# Editing a nanobody against a DUF2218 protein

A helical phenylalanine, with histidines and basic side chains nearby, marked the site on this target, a DUF2218 domain-containing protein from Alphaproteobacteria. The binder was a nanobody. All structures were modelled and all binding effects predicted from them, with nothing measured.

Target sequence: MISTARLETPNASKYLQQLCKHFAHKVEVRFDETEGHCALPPGPAVLRADADGLTVQVEAEDAKGLIQARFVIDSHLVTFAFREGFTGLDWSRP

Starting nanobody: QLQLVESGGGLVQPGGSLRLSCEASGFTVSDYLMGWYRQAPGKQRELVAFIMSDGETDYADSVKGRFTISRDNAKNTVYLQMNSLRPEDTAIYYCAKKNLDIFGPGGGGYDYWGKGTPVTVSS

Here is the predicted structure of the unmutated complex.
């Protein structure tokens, strides 16, 4: 099951790197300023930053895992993107 | 058992300075994202500043350039140096251990909060 979201922001690379640096303490991560691949427990997350926004894709084996993966991303962005008043991504339906 | 004890709040004139301290026990502050939040009467609690485990910091726009978050790992303590204080900085200030865990249901357990230390900026 796959879900994708996009956050429009001039700070996409900053948030990508903050997320990936934080996740790298816990799981296998590879990233640079524009792309990140994180082996989250529910399944892989792929992050892409461009000049206009951050795109996140999460994958899980079932609906519960997908909800957990989405929450991990949203809960971290609530902290990192707090200056933008972030309250959650609009995730696609699988 | 986890504890966060804030201190250093009080009454101060506009333009003054205060240093808030948050002494932690039961965990190591440098292993977590630590934050200072504040809540003014009738308002929602807002994030003021945070410090990541690697030492990266960030600030609310309203305090940037006036407040500095730091930590002393030997004392297991997080600080908020508040300079050029304004009446709108009046609030209860809370230290928080943010649970940004990627394990377990819903991304882990709960954030842990101190009891708060009141700050009043008044002429």
């Amino acid at each position: 099951m796959i879900s994708t979201a996009r956050l429009e922001t001039p700070n996409a690379s900053k948030y990508l790197q903050q997320l990936c640096k934080h996740f790298a303490h816990k799981v296998e991560v590879r990233f640079d300023e524009t792309e990140g691949h994180c082996a989250l427990p529910p399944g892989p997350a792929v992050l892409r930053a461009d000049a206009d926004g951050l795109t996140v894709q999460v994958e899980a084996e079932d609906a519960k895992g997908l909800i957990q993966a989405r929450f991990v991303i949203d809960s971290h962005l609530v902290t990192f993107a707090f200056r933008e008043g972030f309250t959650g991504l609009d995730w696609s339906r699988p | 058992q986890l504890q966060l004890v804030e201190s250093g709040g009080g009454l101060v004139q506009p333009g003054g300075s205060l240093r808030l301290s948050c002494e932690a026990s039961g965990f190591t502050v440098s292993d977590y994202l630590m934050g200072w939040y504040r809540q003014a009467p009738g308002k929602q609690r807002e994030l003021v500043a945070f410090i990541m485990s690697d030492g990266e910091t960030d600030y609310a726009d309203s305090v940037k350039g006036r407040f500095t978050i730091s930590r002393d790992n030997a004392k297991n303590t997080v600080y908020l140096q508040m300079n050029s204080l304004r009446p709108e900085d009046t609030a209860i200030y809370y230290c928080a251990k943010k649970n940004l865990d990627i394990f377990g249901p819903g991304g882990g357990g709960y954030d842990y909060w101190g009891k708060g230390t009141p700050v009043t900026v008044s002429s």

Numbering runs sequentially along each chain, without an antibody scheme. The phenylalanine was target F80, and binder L33, L47, F50 and M52 covered the patch it formed with T79 and F82. The acidic CDR2 residues E56 and D58 faced target K14, K21 and R83, while CDR3 laid L100, I102 and F103 across a surface running from target H22 to P41.

## M52L

M52L made predicted binding weaker. In CDR2, leucine rested on target F80 as methionine had, but over in CDR3, I102 lost target P41 and F103 lost target K26. The branched side chain may have seated the binder a little differently.

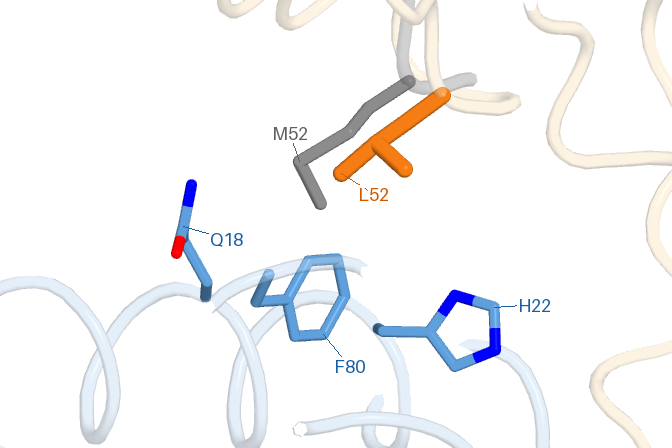
M52L near target Q18, H22 and F80, with the old side chain gray, the new one orange and target residues blue. In every panel, a dashed line is a polar contact in that particular model; the text follows the consensus of the predictions, so the two can differ.

## L33N/L100F/D101E

Due to L33N/L100F/D101E, the modelled interaction was undermined. In CDR1, N33 traded packing on target T79 and F80 for a hydrogen bond to H22. Binder F100 still lay against target H22 and H76 and reached H25, but lacked leucine's backbone hydrogen bonds. Binder E101 found no lasting partner, and I102 left target F23 and V27. Any of these losses could have contributed.

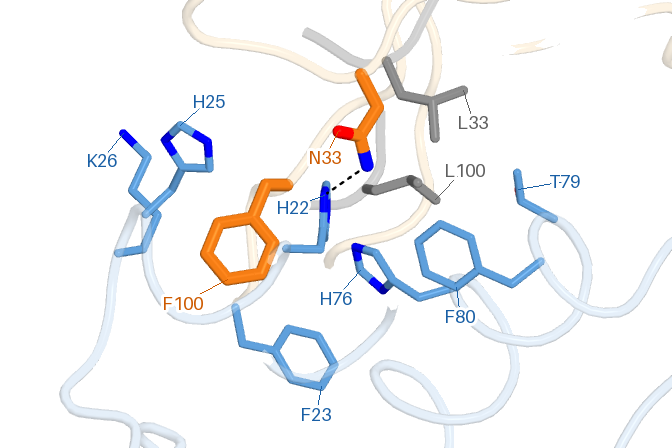
L100F and L33N with target H22, H25, H76, T79 and F80.

## S53T/D101Y/F103M

Applied to the best design so far, still the starting one, S53T/D101Y/F103M was predicted to be binding-neutral. Threonine preserved serine's hydroxyl and the hydrogen bond to target H25, and binder position 101 stayed marginal. Binder M103 kept target P41 but not K26, and I102 lost target V72, at no evident net cost.

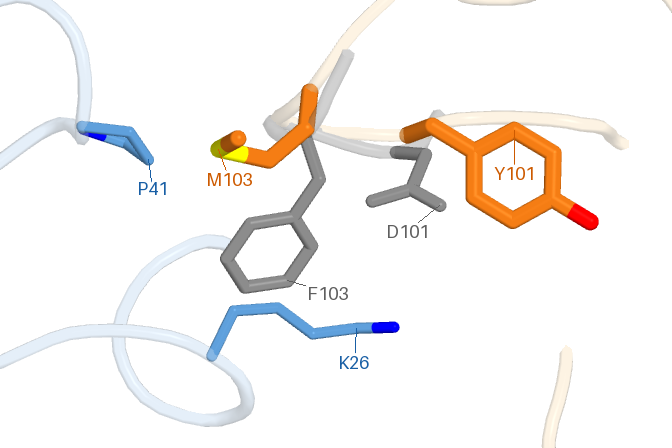
F103M and D101Y with target K26 and P41.

## F50M/L100S/G107W

F50M/L100S/G107W was unfavorable for computed binding. Binder M50 retained target T79, F80 and F82, and W107 added packing on target Q68 and F71. The small S100, however, kept only packing on target H22, giving up H76 and the backbone hydrogen bonds. That may have outweighed the gains, though no edit was isolated.

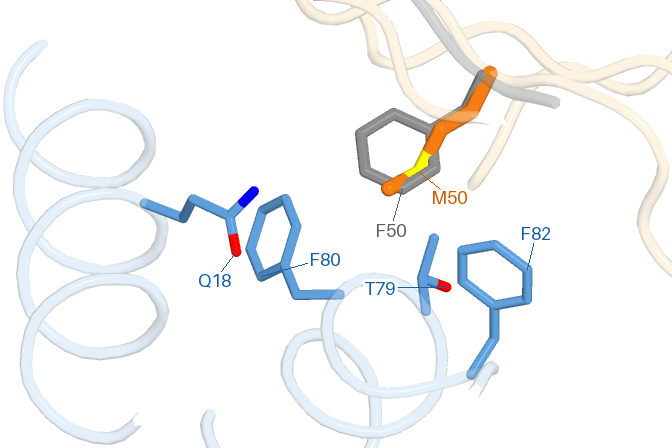
F50M with target Q18, T79, F80 and F82.

## D58L/K98E/G106A

For the D58L/K98E/G106A mutant, the result was a large loss in predicted binding. Binder D58 had formed salt bridges with target K14 and R83, whereas K98 and G106 had only grazed target T79 and F71. The mutant could not be placed reliably, so suspicion falls on the missing carboxylate from the old contacts alone.

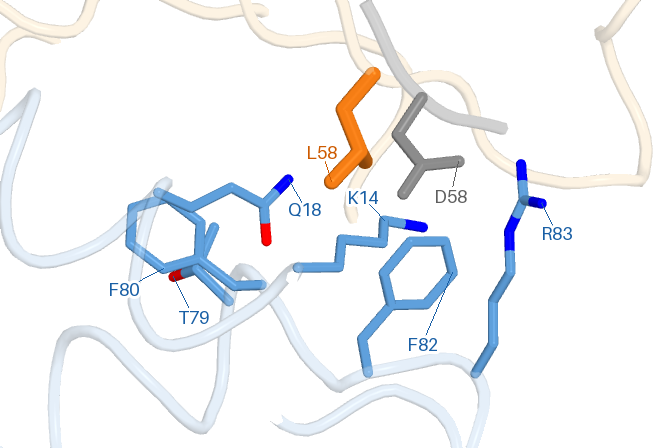
D58L with target K14, Q18, F82 and R83.

## D58Q

Carrying D58Q, the binder was impaired in modelled binding. Glutamine hydrogen-bonded to target K14, Q18 and the F80 backbone, and leaned on F82. Yet the salt bridges were gone, as was the backbone hydrogen bond from binder Y59 to target R83. Neutral polar contacts apparently could not replace a charge between basic residues.

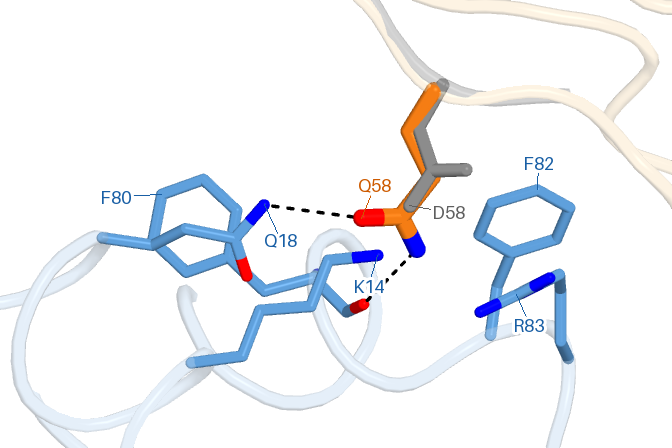
D58Q with target K14, Q18, F80, F82 and R83.

## D101N/I102V/F103Y

D101N/I102V/F103Y made predicted binding stronger, and the edits were carried forward. The shorter V102 kept target F23, K26 and P41, exchanging V27 and V72 for L40. Binder Y103 stayed on target P41 but left K26, and N101 remained peripheral. These contacts do not clearly explain the gain or assign it to one edit.

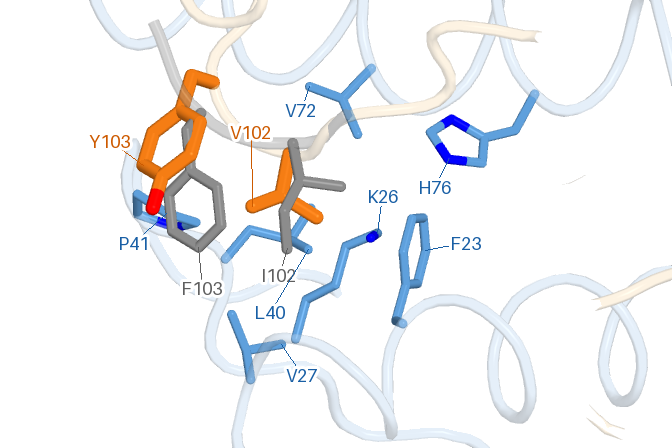
I102V and F103Y with target F23, K26, V27, L40, P41 and V72.

## S53I

With S53I, the computed interaction was reinforced, and the edit was kept. In the best design so far, this CDR2 serine had been resting against target H25 without its original hydrogen bond. Isoleucine met the same residue, probably covering the imidazole ring with more nonpolar surface.

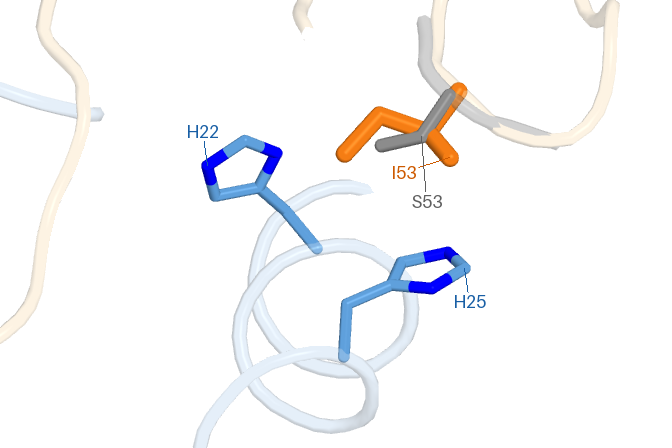
S53I with target H22 and H25.

## K98L

Applied to the best design so far, K98L was neutral in the binding prediction and was not adopted. Lysine and leucine alike only brushed target T79, suggesting that this CDR3 position contributed little directly.

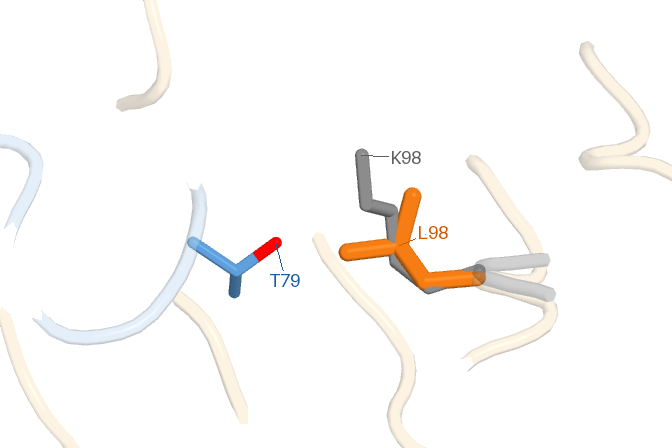
K98L with target T79.

## D58L

D58L was strongly unfavorable for predicted binding. Aspartate had paired with target K14 and R83 and hydrogen-bonded to Q18, none of which a leucine side chain can do, and no trustworthy pose emerged. This edit alone could therefore have accounted for the earlier loss with D58L/K98E/G106A.

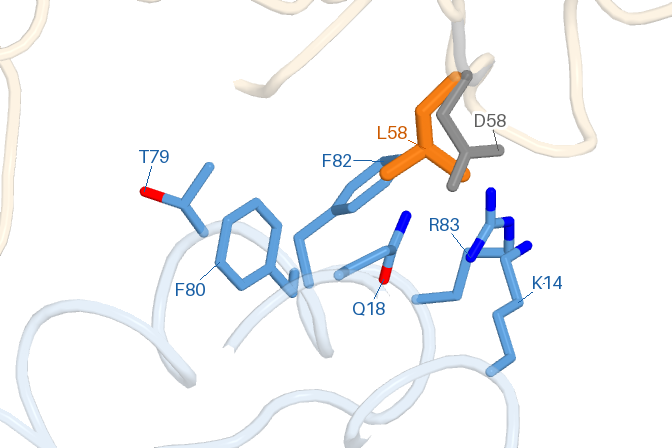
D58L, laid onto the earlier design's pose, with target K14, Q18 and R83.

## E56Y

For the E56Y mutant, computed binding showed a loss relative to the best design so far. Glutamate's salt bridge to target K21 gave way to a tyrosine that merely skimmed K14 and Q18, and binder D58 lost its hydrogen bond to target Q18. The ring seemed to offer little in return for the charge.

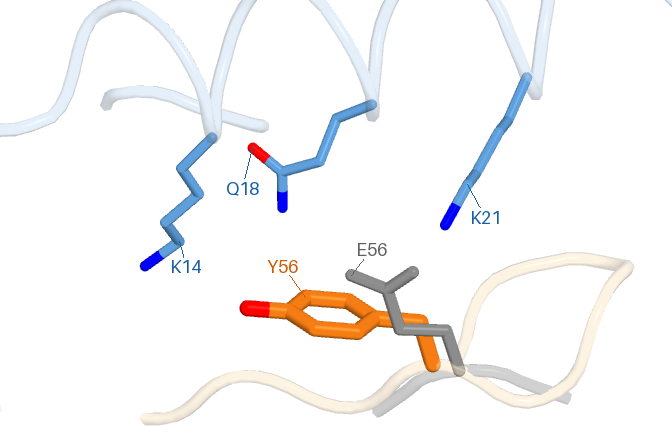
E56Y with target K14, Q18 and K21.

## Y59I/N101H/V102D

Carrying Y59I/N101H/V102D, the nanobody was expected to bind less well. Binder I59 kept the backbone hydrogen bond to target R83, and H101 gained packing on target K26. But D102 held none of valine's contacts, and binder L100 slipped off target T79. The likeliest cause was a carboxylate facing the nonpolar target residues F23, L40 and P41.

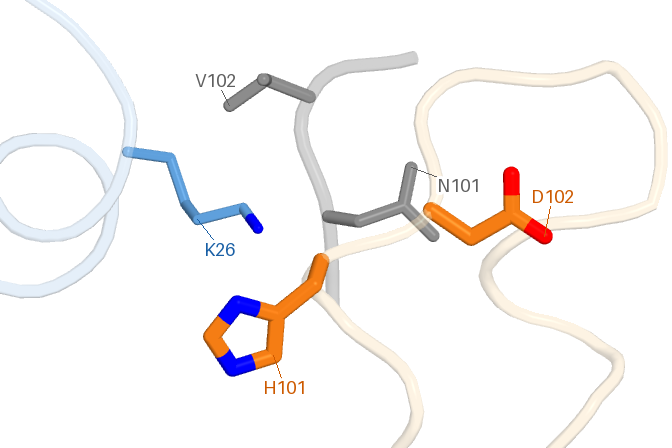
V102D and N101H with target K26, the old binder laid onto the new pose.

## M52H

M52H weakened modelled binding. Methionine by then spanned target Q18, H22 and F80. Histidine kept the latter pair and added a hydrogen bond to H22, but lost Q18. Taken with M52L, this suggested that a flexible, unbranched chain fitted the space better than a branch or a ring.

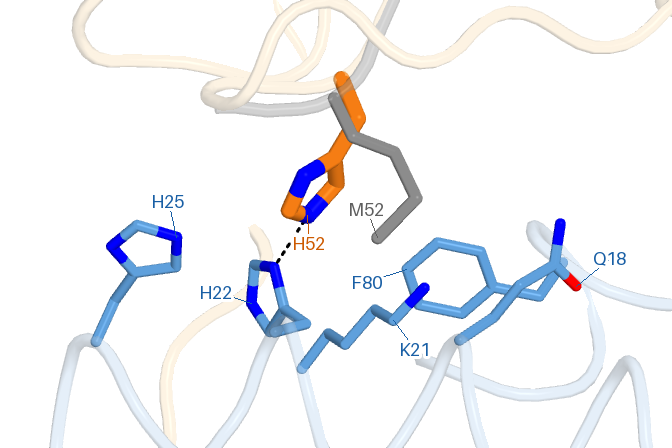
M52H with target Q18, H22 and F80.

## M52L/V102L/P105F

Due to M52L/V102L/P105F, the predicted interaction was severely undermined. Binder L52 kept target F80 but lost Q18 and H22. In CDR3, L102 swapped target L40 for V27, F105 lay on target F71 as proline had, and L100 lost target T79 and its backbone hydrogen bond to H22. M52L had been harmful alone, but its share of this larger drop was unresolved.

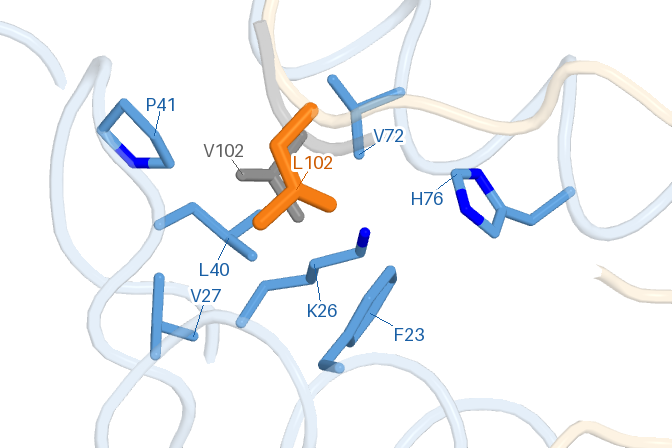
V102L with target F23, K26, V27, L40 and P41.

## V102Y

Applied to the best design so far, V102Y disfavored computed binding. Tyrosine left target F23, K26 and L40 to lie on P41, P42 and Q68, and the pose shifted. New contacts appeared, including a salt bridge from binder D54 to target K21, but hydrogen bonds from binder D58 to target Q18 and binder L100 to target H22 disappeared. The ring was probably too large for valine's niche.

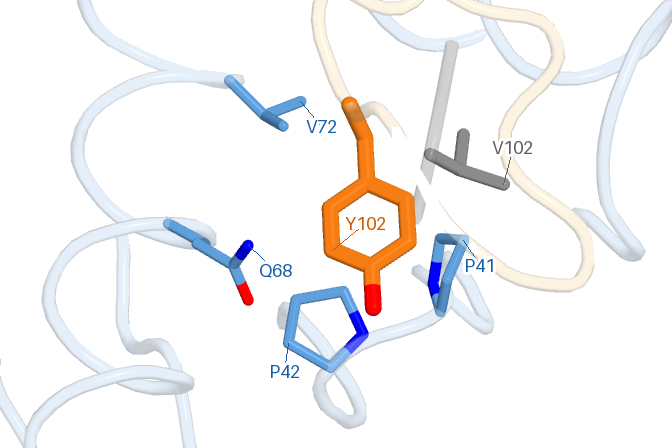
V102Y with target P41, P42, Q68 and V72, the old binder laid onto the new pose.

## E56D/G106P/G108Y

E56D/G106P/G108Y was favorable for predicted binding and was carried forward. The shorter D56 preserved the salt bridge to target K21. Binder P106 settled against target Q68 and F71, where glycine had made no stable contact, while position 108 remained unengaged. Proline's packing and stiffening of the loop offer a plausible explanation, but it was not tested alone.

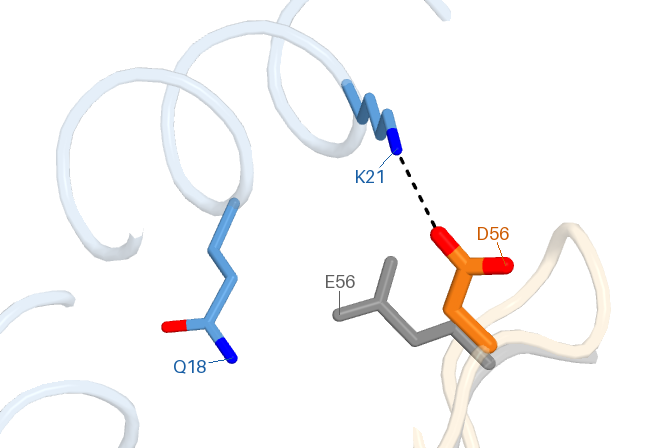
E56D with target Q18 and K21.

## F50I

The F50I mutant showed a large loss in modelled binding. Phenylalanine had covered target T79, F80 and F82, whereas isoleucine scarcely reached F80, and binder L100 lost its backbone hydrogen bond to target H76. Hydrophobicity without reach appeared insufficient, consistent with the longer methionine having retained this patch earlier.

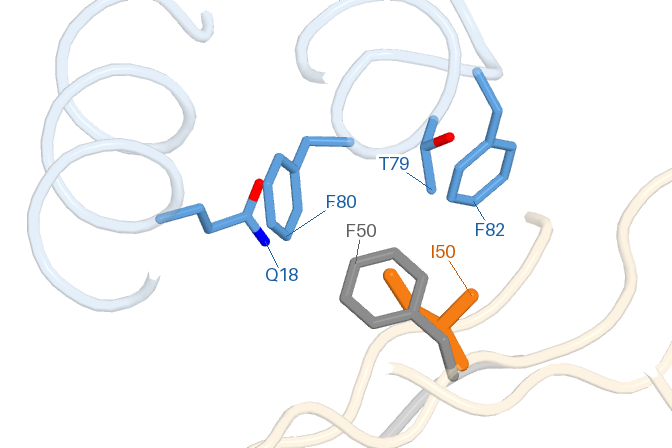
F50I with target T79, F80 and F82.

## P106Y

Carrying P106Y, the binder was essentially unchanged in predicted binding, so proline stayed. Tyrosine kept target Q68 and gave up F71, instead lying against target K64 and hydrogen-bonding to its backbone. The exchange seemed roughly even.

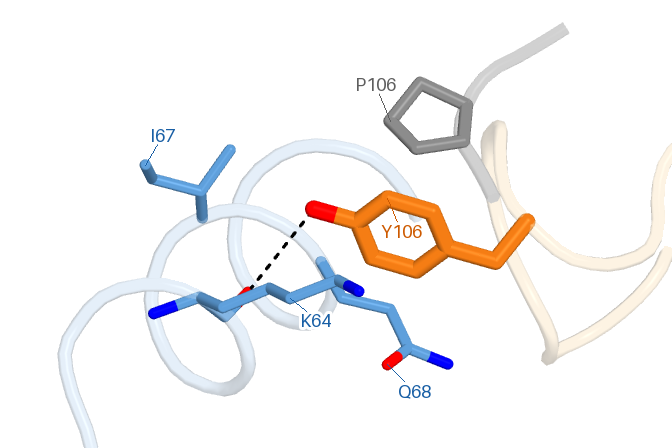
P106Y with target K64, I67 and Q68, the old binder laid onto the new pose.

## The resulting design and the target's preferences

The best design overall carried S53I/E56D/D101N/I102V/F103Y/G106P/G108Y. It had a confidently modelled interface and was predicted to bind far better than the starting nanobody.

Final sequence: QLQLVESGGGLVQPGGSLRLSCEASGFTVSDYLMGWYRQAPGKQRELVAFIMIDGDTDYADSVKGRFTISRDNAKNTVYLQMNSLRPEDTAIYYCAKKNLNVYGPPGYGYDYWGKGTPVTVSS

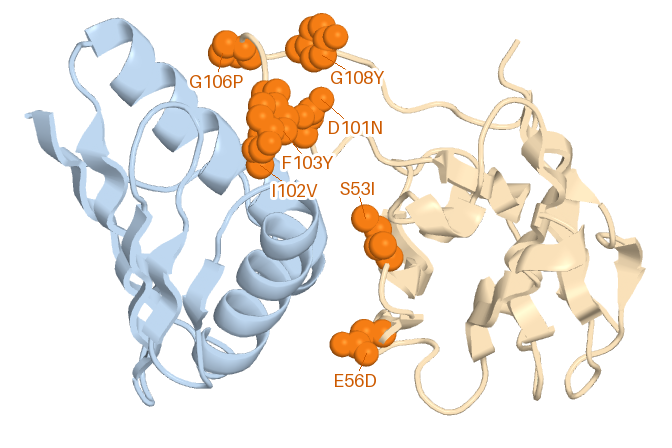
The whole final complex, with the target pale blue, the binder pale orange and side chains that differ from the start as orange spheres.

The predictions favored a hydrophobic center with acidic residues beside it. In CDR2, that meant aromatic F50 over target T79, F80 and F82, flexible M52 among target Q18, H22 and F80, and nonpolar I53 against target H25. They also favored aspartate at binder position 58, facing target K14 and R83, and either acid at 56, facing target K21.

In CDR3, the favored arrangement placed L100 against target H22 and H76 with its backbone hydrogen bonds intact, and a compact aliphatic residue at 102 against target F23 and P41, although much of that evidence came from combined edits. Binder positions 98 and 106 allowed some variety, as apparently did 101 and 103. The changes to avoid, on these predictions, were removing the charge at 56 or 58, shortening the reach of 50, putting leucine or histidine at 52, and placing an acid or a bulky ring at 102.